# Designing a nanobody against an Rrf2 family regulator

The target is an Rrf2 family transcriptional regulator from Blautia.

Target sequence: MQLKLTTDYAIRTVVYLATQSGITSVAEIGSKMGISENYLMKVLKALKDAGLVAGYQGKRGGYAISKKPEEISLWDIVEVMEGTTKINRCLEADEFCSRHGTQFCAMRKYYQGLQKQMEEYLSGITIDKVLEKEAVG

Starting nanobody, numbered sequentially along the chain: QVQLVESGGGLVQAGGSLRLSCAASGSDLSGFIMGWYRQAPGKERELVAAIYVNSSRTYYADSVKGRFTISRDNAKNTVYLQMNSLKPEDTAVYYCAARELFRRPKYWGQGTQVTVSS

Structure prediction before any mutation:
């Protein structure tokens, strides 16, 4: 079970922008974070559409963080970048189960518990906490 | 080639103050995360304070919070550590270092001795 590569790139991008004092070029973000510009443009579009970064046009254009680092959690980024965050199919909004037993399934209750724990854990880790841990190594 | 040169160390009595300077040459370090580390005899080197490219973002070890202040002057390519209310346990060699995000320090100074007498 793995996060997408673009989710990893998005986390790097948000952390990098959080350390900058202004607009940062796509070329600089890509060079510093080891992300190809093609992938980085996809990541930045998703982050912009979610309101986590702001885009700026022109010769001195680029991107800047649009929220304080303490207001952005790892969960916020994971939710933006992953197509679904549900660890099992039966946790989706339609509650699909080929057995038609979603409301009575004991296994589903364990999946819900794990889902909640994962969401709570990642929601509790803000970018400013990531930076504090990054500083000390 | 990049050089970091620390200055401002010395002997000071407990409760006193010192200001360390780290002058960089050979490259503009305004794009680097700058840090002060210290190493006491028989101990591992530890991060004391760091300042990011965004100078409003800083880090301080718990043992120095409220007493030490890191700052940078990019026009002079220099980083400072103001050390107030010094304690004997602050006695160490203090090193300046430059690093990029998510990386170990790339450049190190040769260190300056700080000795705090009781």
């Amino acid at each position: 079970m793995q996060l997408k590569l673009t989710t990893d790139y998005a986390i790097r991008t948000v952390v990098y922008l959080a350390t900058q004092s202004g607009i940062t070029s796509v070329a600089e973000i890509g060079s510093k974070m080891g992300i190809s510009e093609n992938y980085l443009m996809k990541v930045l579009k998703a982050l912009k559409d979610a309101g986590l970064v702001a885009g700026y046009q022109g010769k001195r254009g680029g991107y800047a963080i649009s929220k304080k680092p303490e207001e952005i959690s790892l969960w916020d980024i994971v939710e933006v970048m992953e197509g679904t965050t549900k660890i099992n199919r039966c946790l989706e909004a339609d509650e699909f189960c080929s057995r038609h037993g979603t409301q009575f399934c004991a296994m589903r209750k364990y999946y819900q518990g794990l889902q909640k724990q994962m969401e709570e854990y990642l929601s509790g880790i803000t970018i400013d906490k990531v930076l504090e841990k990054e500083a000390v190594g | 080639q990049v050089q970091l040169v620390e200055s401002g160390g010395g002997l000071v009595q407990a409760g006193g103050s010192l200001r360390l300077s780290c002058a960089a040459s050979g490259s503009d370090l305004s794009g680097f995360i700058m840090g002060w580390y210290r190493q006491a005899p028989g101990k591992e080197r530890e991060l004391v304070a760091a300042i990011y490219v965004n100078s409003s973002r800083t880090y301080y070890a718990d043992s120095v919070k409220g007493r030490f202040t890191i700052s940078r002057d990019n026009a002079k390519n220099t980083v400072y550590l103001q050390m107030n209310s010094l304690k004997p346990e602050d006695t160490a060699v203090y090193y300046c270092a430059a690093r990029e995000l998510f990386r170990r320090p790339k450049y190190w100074g040769q260190g300056t001795q700080v000795t705090v007498s009781s």

However plausible, the structures and binding effects described here are computed, not measured.

## Step 1: Ile33Arg/Asn54Thr/Arg99Asn

With Ile33Arg/Asn54Thr/Arg99Asn, predicted affinity falls sharply relative to the parent sequence, the best design so far. In the parent, Asn54 in CDR2 makes a backbone hydrogen bond with target Thr19, Arg99 in CDR3 forms a salt bridge with target Glu134, and Ile33 in CDR1 has no stable contact. The variant cannot be placed reliably on the target, and no single swap can be blamed.

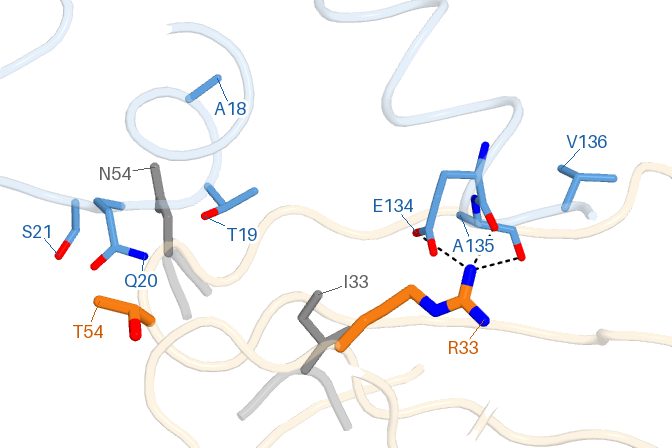
Asn54Thr and Ile33Arg with target Thr19, Gln20 and Glu134; old side chains are gray, new ones orange and target residues blue. Here and below, any dashes link polar atoms that lie close in one sampled model; the text goes by what most predictions agree on, which may be fewer bonds.

## Step 2: Tyr52Asn

Tyr52Asn causes a large decrease in predicted affinity. In CDR2, Tyr52 rests against target Thr19 and Leu131 and hydrogen-bonds to Glu134 and the Leu131 backbone. With asparagine, no dependable binding pose emerges, probably because the short amide supplies neither the ring's surface nor its reach.

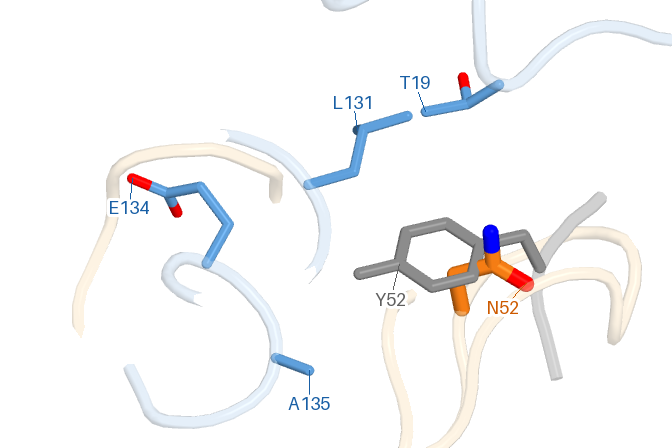
Tyr52Asn with target Thr19, Leu131, Glu134 and Ala135.

## Step 3: Asn54Arg

Predicted affinity rises with Asn54Arg. Arginine gives up the backbone bond to target Thr19, but hydrogen-bonds to Gln20 and reaches Glu28 for a salt bridge. The binder also resettles: Ala50 and Tyr52 meet target Ala135, and Ser55 meets Thr19, while Tyr52 loses its bond to Glu134. Either the new polar contacts or this repacking could explain the gain. The variant becomes the parent sequence.

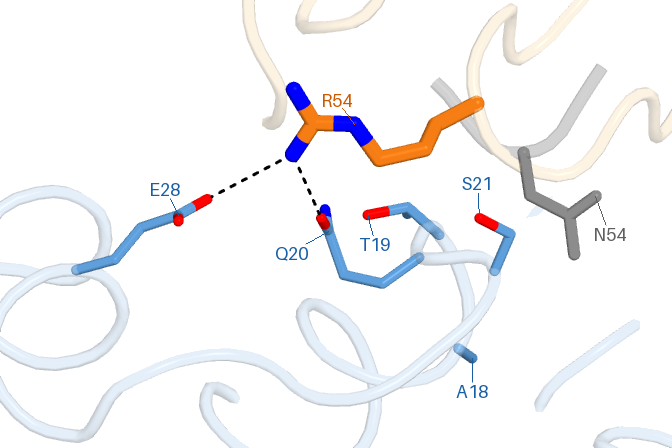
Asn54Arg with target Thr19, Gln20, Ser21 and Glu28.

## Step 4: Tyr52Trp/Arg54Lys/Phe102Tyr

Tyr52Trp/Arg54Lys/Phe102Tyr makes predicted affinity fall steeply, leaving the binding mode uncertain. Besides altering the contacts of Tyr52 and Arg54, it changes CDR3's Phe102, which lies against target Val15, Met33 and Glu134. Each swap looks conservative, but tryptophan is bulkier, lysine offers fewer hydrogen bonds and tyrosine adds a hydroxyl. Their effects cannot be separated.

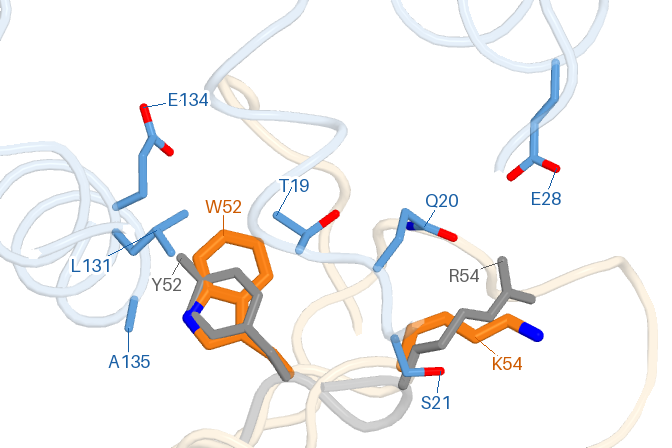
Tyr52Trp and Arg54Lys with target Thr19, Gln20, Glu28 and Leu131.

## Step 5: Arg104Ile

Arg104Ile leaves predicted affinity essentially unchanged. Neither side chain engages the target consistently, which probably explains why this CDR3 position tolerates so different a residue. Binder Arg57 and Tyr59 gain polar contacts with target Asp128, without evident benefit. The parent sequence is kept.

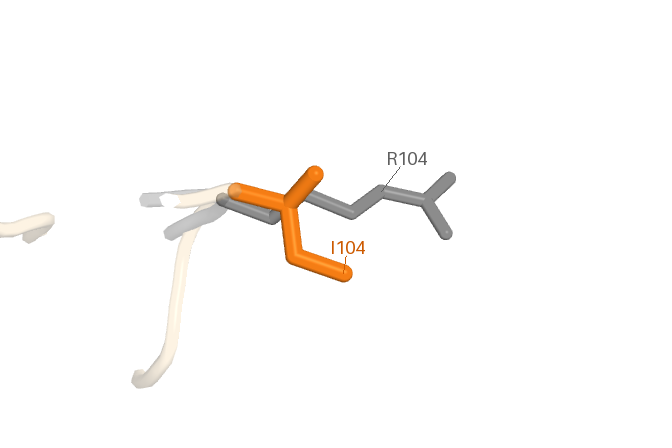
Arg104Ile, with no target residue near enough to be drawn.

## Step 6: Phe102Leu

Predicted affinity decreases greatly with Phe102Leu. Leucine keeps the backbone hydrogen bond to target Glu134 and still touches Met33, but no longer packs against Val15 or Glu134. Hydrophobicity alone seems insufficient: the site apparently needs the breadth of the phenyl ring. Polar contacts gained by CDR2 do not compensate.

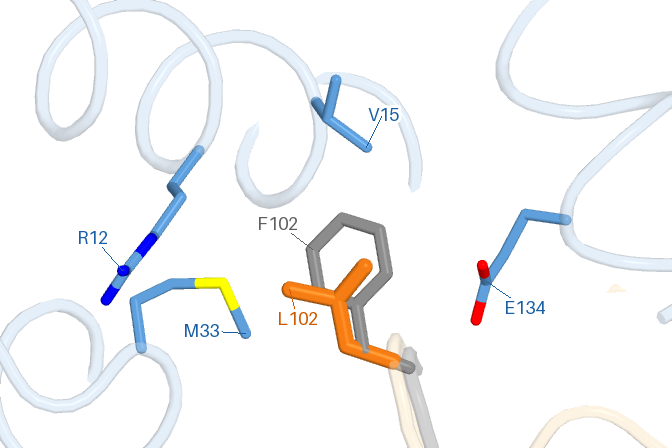
Phe102Leu with target Arg12, Val15, Met33 and Glu134.

## Step 7: Leu101Tyr

For Leu101Tyr, predicted affinity falls by a wide margin. Leu101 in CDR3 nestles among target Val15, Tyr16, Thr19, Met33 and Glu134, whereas tyrosine retains only Tyr16 and Thr19. Neighboring binder Glu100 also loses its salt bridge with target Lys32. The long, flat ring probably cannot settle where the branched leucine fits.

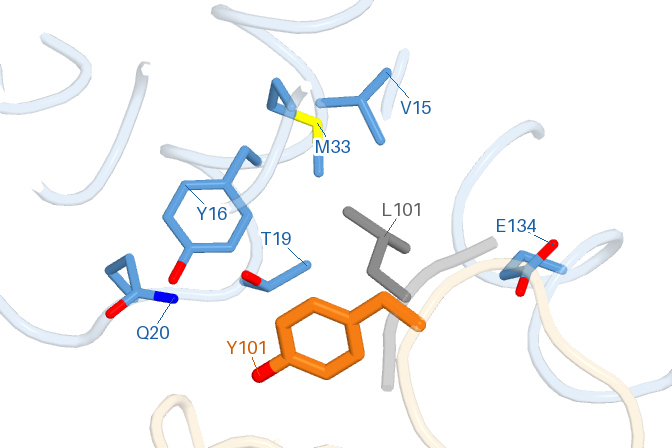
Leu101Tyr with target Val15, Tyr16, Thr19 and Met33.

## Step 8: Tyr59His/Glu100Arg/Phe102Tyr

Tyr59His/Glu100Arg/Phe102Tyr brings a large decrease in predicted affinity. In CDR2, His59 hydrogen-bonds to target Glu132 and touches Val136, but loses tyrosine's contact with Leu131. Arg100 replaces the salt bridge to target Lys32 with a close approach of positive charges, and Tyr102 loses contact with Val15. Repulsion and poorer packing are both plausible causes, though neither is isolated.

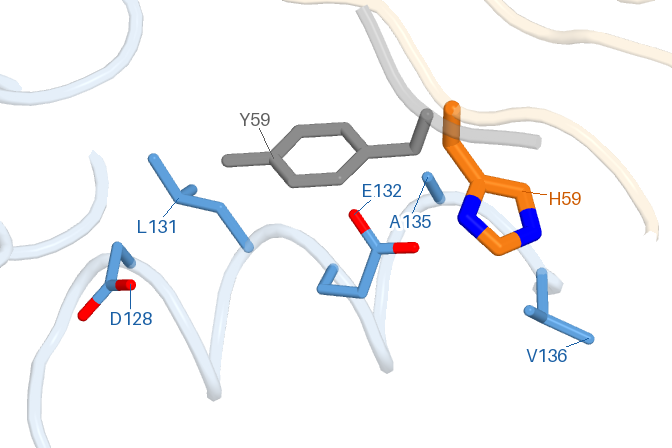
Tyr59His with target Leu131, Glu132, Ala135 and Val136.

## Step 9: Arg54Asp

Predicted affinity falls with Arg54Asp. Aspartate loses the hydrogen bond to target Gln20 and the salt bridge to Glu28, returning to the Thr19 backbone bond that asparagine made. The packing gained by binder Ala50, Tyr52 and Ser55 in step 3 disappears too. The similarly shaped aspartate and asparagine thus appear to favor the same, less effective arrangement.

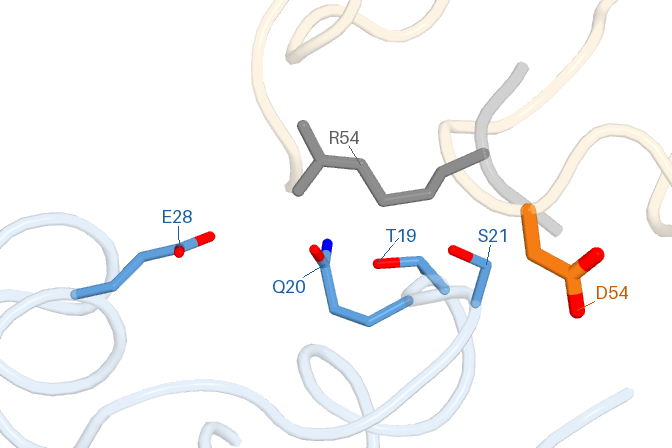
Arg54Asp with target Thr19, Gln20, Ser21 and Glu28.

## Step 10: Ser55Ile

With Ser55Ile, predicted affinity increases. Serine at this CDR2 position touches only target Thr19, while isoleucine extends to Gln20, probably burying more of these polar residues' carbon atoms. Binder Arg54 loses its salt bridge with target Glu28, suggesting that this pairing is dispensable. Ile55 joins Arg54 in the parent sequence.

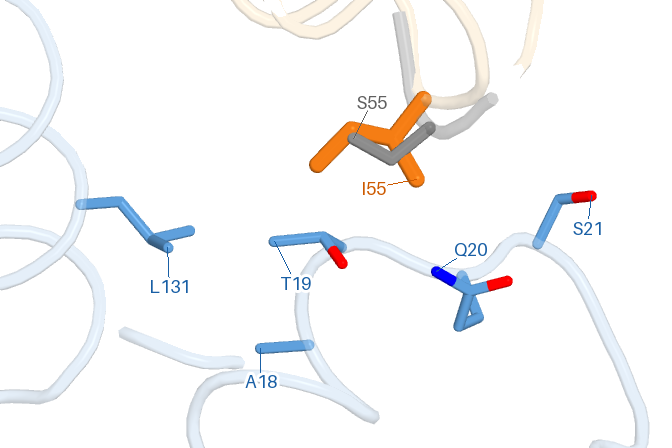
Ser55Ile with target Ala18, Thr19, Gln20 and Ser21.

## Step 11: Tyr52Gln/Arg99Leu/Phe102Tyr

Predicted affinity falls heavily with Tyr52Gln/Arg99Leu/Phe102Tyr, and no convincing complex forms. The swaps remove the ring lying against target Thr19, Leu131 and Ala135, eliminate the charge paired with Glu134, and add a hydroxyl near Val15 and Met33. Step 2 makes the loss of binder Tyr52 a suspect, but all three may contribute.

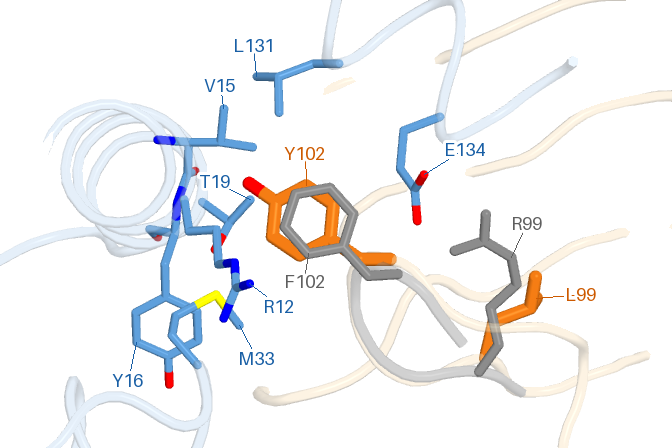
Phe102Tyr and Arg99Leu, laid onto the earlier design's pose, with target Val15, Met33 and Glu134.

## Step 12: Arg99Lys/Pro105Glu/Lys106Arg

Under the CDR3 swaps Arg99Lys/Pro105Glu/Lys106Arg, predicted affinity rises. Lys99 preserves the salt bridge with target Glu134, though not arginine's packing or its hydrogen bond to that residue's backbone. Glu105, like the proline, stays clear of the target, and Arg106 only grazes Ala135 and Gly137. Binder Ile33 and Tyr59 gain packing on target Ala135 and Val136, respectively, while other contacts lapse, including that of binder Leu101 with Thr19. These trades do not clearly explain the gain, and all three swaps enter the parent sequence together.

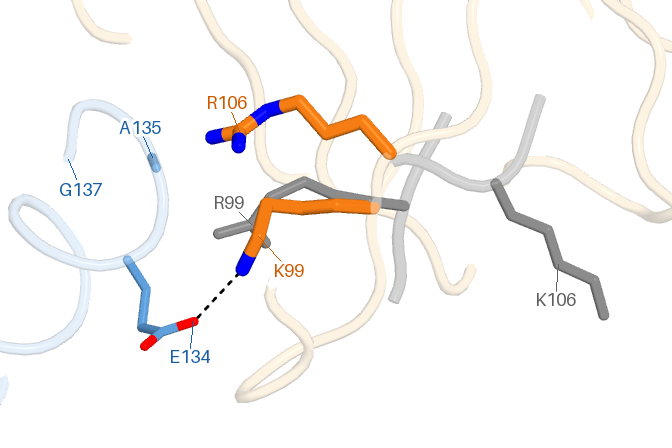
Arg99Lys and Lys106Arg with target Glu134, Ala135 and Gly137.

## Step 13: Leu101Arg

Predicted affinity decreases with Leu101Arg. Arginine gains a hydrogen bond to target Thr19 and a salt bridge to Glu134, but abandons Val15, Tyr16 and Met33. Binder Arg54 also loses its hydrogen bond to target Gln20. As with tyrosine in step 7, leaving the hydrophobic patch poorly covered seems to cost more than other contacts repay.

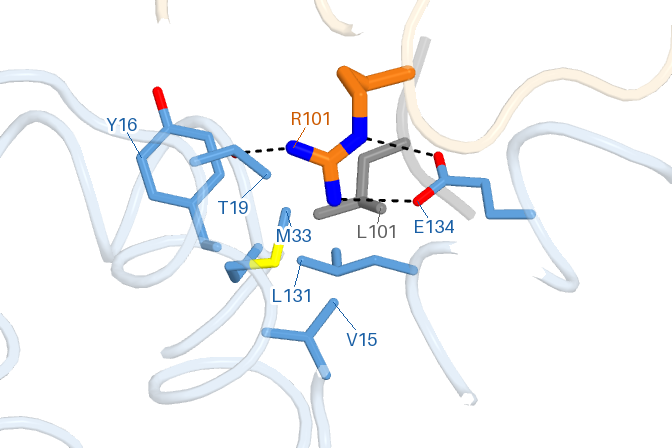
Leu101Arg with target Val15, Tyr16, Thr19, Met33 and Glu134.

## Step 14: Glu100Asp/Leu101Ile/Arg106Ser

After Glu100Asp/Leu101Ile/Arg106Ser, predicted affinity falls substantially. Asp100 and Ser106 lose contacts that were already marginal. Ile101 touches only target Glu134, leaving Val15, Tyr16 and Met33. Isoleucine branches closer to the backbone than leucine and may not reach the patch, making it the likeliest cause, although it is not tested alone.

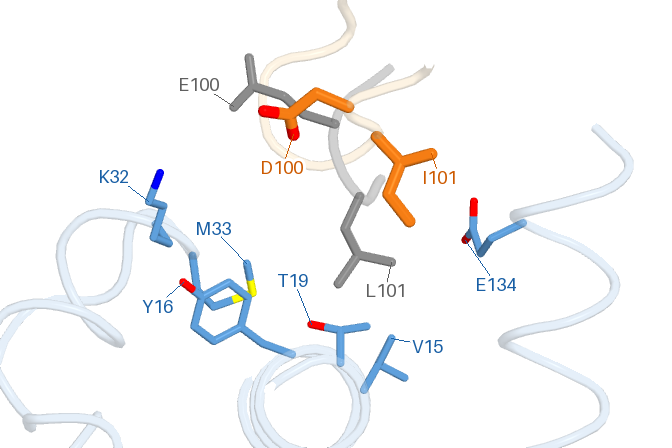
Leu101Ile and Glu100Asp with target Val15, Tyr16, Lys32, Met33 and Glu134.

## Step 15: Ile33Arg/Arg57Thr/Leu101Gly

A large decrease in predicted affinity follows Ile33Arg/Arg57Thr/Leu101Gly, and the variant has no trustworthy pose. In the parent sequence, Ile33 lies against target Glu134 and Ala135, and CDR2's Arg57 pairs with target Glu70. Threonine cannot form that salt bridge, and glycine has no side chain to cover the hydrophobic patch. Any of the swaps could contribute.

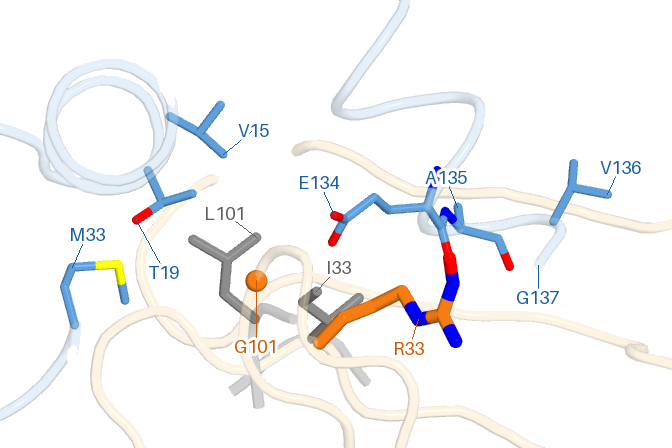
Ile33Arg and Leu101Gly with target Val15, Met33, Glu134 and Ala135.

## Step 16: Arg54Ser

With Arg54Ser, predicted affinity holds about steady. Serine loses the hydrogen bond to target Gln20 and only brushes Thr19, Gln20 and Ser21. Meanwhile, binder Asp28 and Ser30 gain polar contacts with target Lys32, possibly offsetting the loss. Arginine therefore appears replaceable in this background, but the parent sequence is retained.

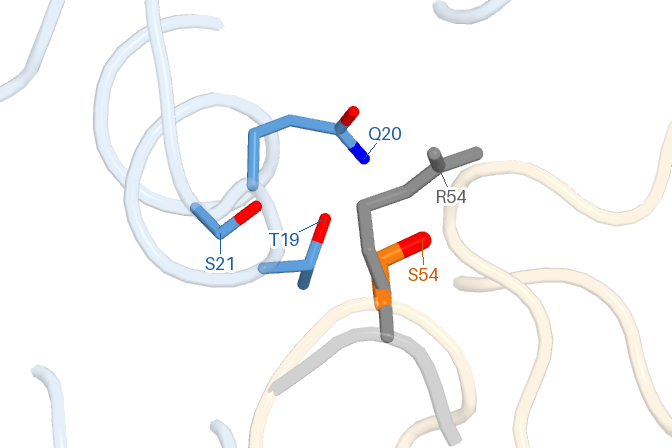
Arg54Ser with target Thr19, Gln20 and Ser21.

## The final design

The best design carries Asn54Arg/Ser55Ile/Arg99Lys/Pro105Glu/Lys106Arg. Its predicted affinity is far higher than that of the starting nanobody, and its interface is modelled with confidence.

Final sequence: QVQLVESGGGLVQAGGSLRLSCAASGSDLSGFIMGWYRQAPGKERELVAAIYVRISRTYYADSVKGRFTISRDNAKNTVYLQMNSLKPEDTAVYYCAAKELFRRERYWGQGTQVTVSS

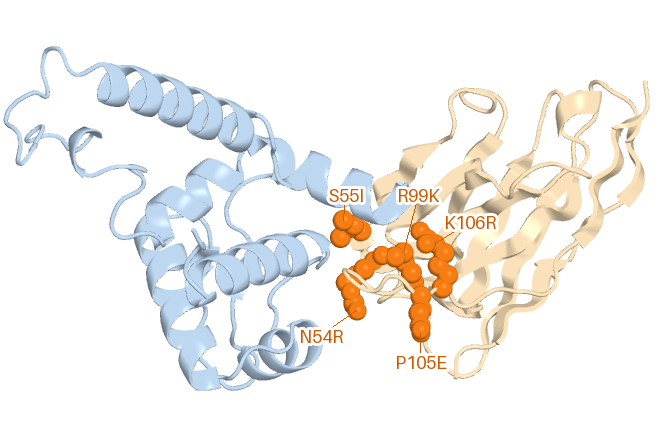
The whole final complex, with the target pale blue, the binder pale orange and side chains that differ from the start as orange spheres.

## What the target wants from a binder

The predictions favor close packing on two helical surfaces of the target. Over the patch formed by Val15, Tyr16 and Met33, they prefer leucine at binder position 101 and phenylalanine at 102. Along the stretch from Leu131 to Val136, they favor Tyr52, whose ring also spans to target Thr19. Binder Ile33, Leu47, Ala50 and Tyr59 add packing here, although none is tested alone.

Beside target Thr19 and Gln20, isoleucine is preferred to serine at binder position 55. Position 54 is more flexible: arginine outperforms asparagine and aspartate, yet serine matches it in the final background. Every improved design keeps a positive residue at 99 for target Glu134, though its contribution is never isolated.

The predictions argue against replacing binder Tyr52 with a small polar residue, shrinking Phe102, or trading Leu101 for an aromatic or charged side chain. Tyrosine at 102 and a positive charge facing target Lys32 also warrant caution, though both appear only in combined swaps. On this target, added hydrogen bonds and salt bridges are not expected to make up for lost hydrophobic fit.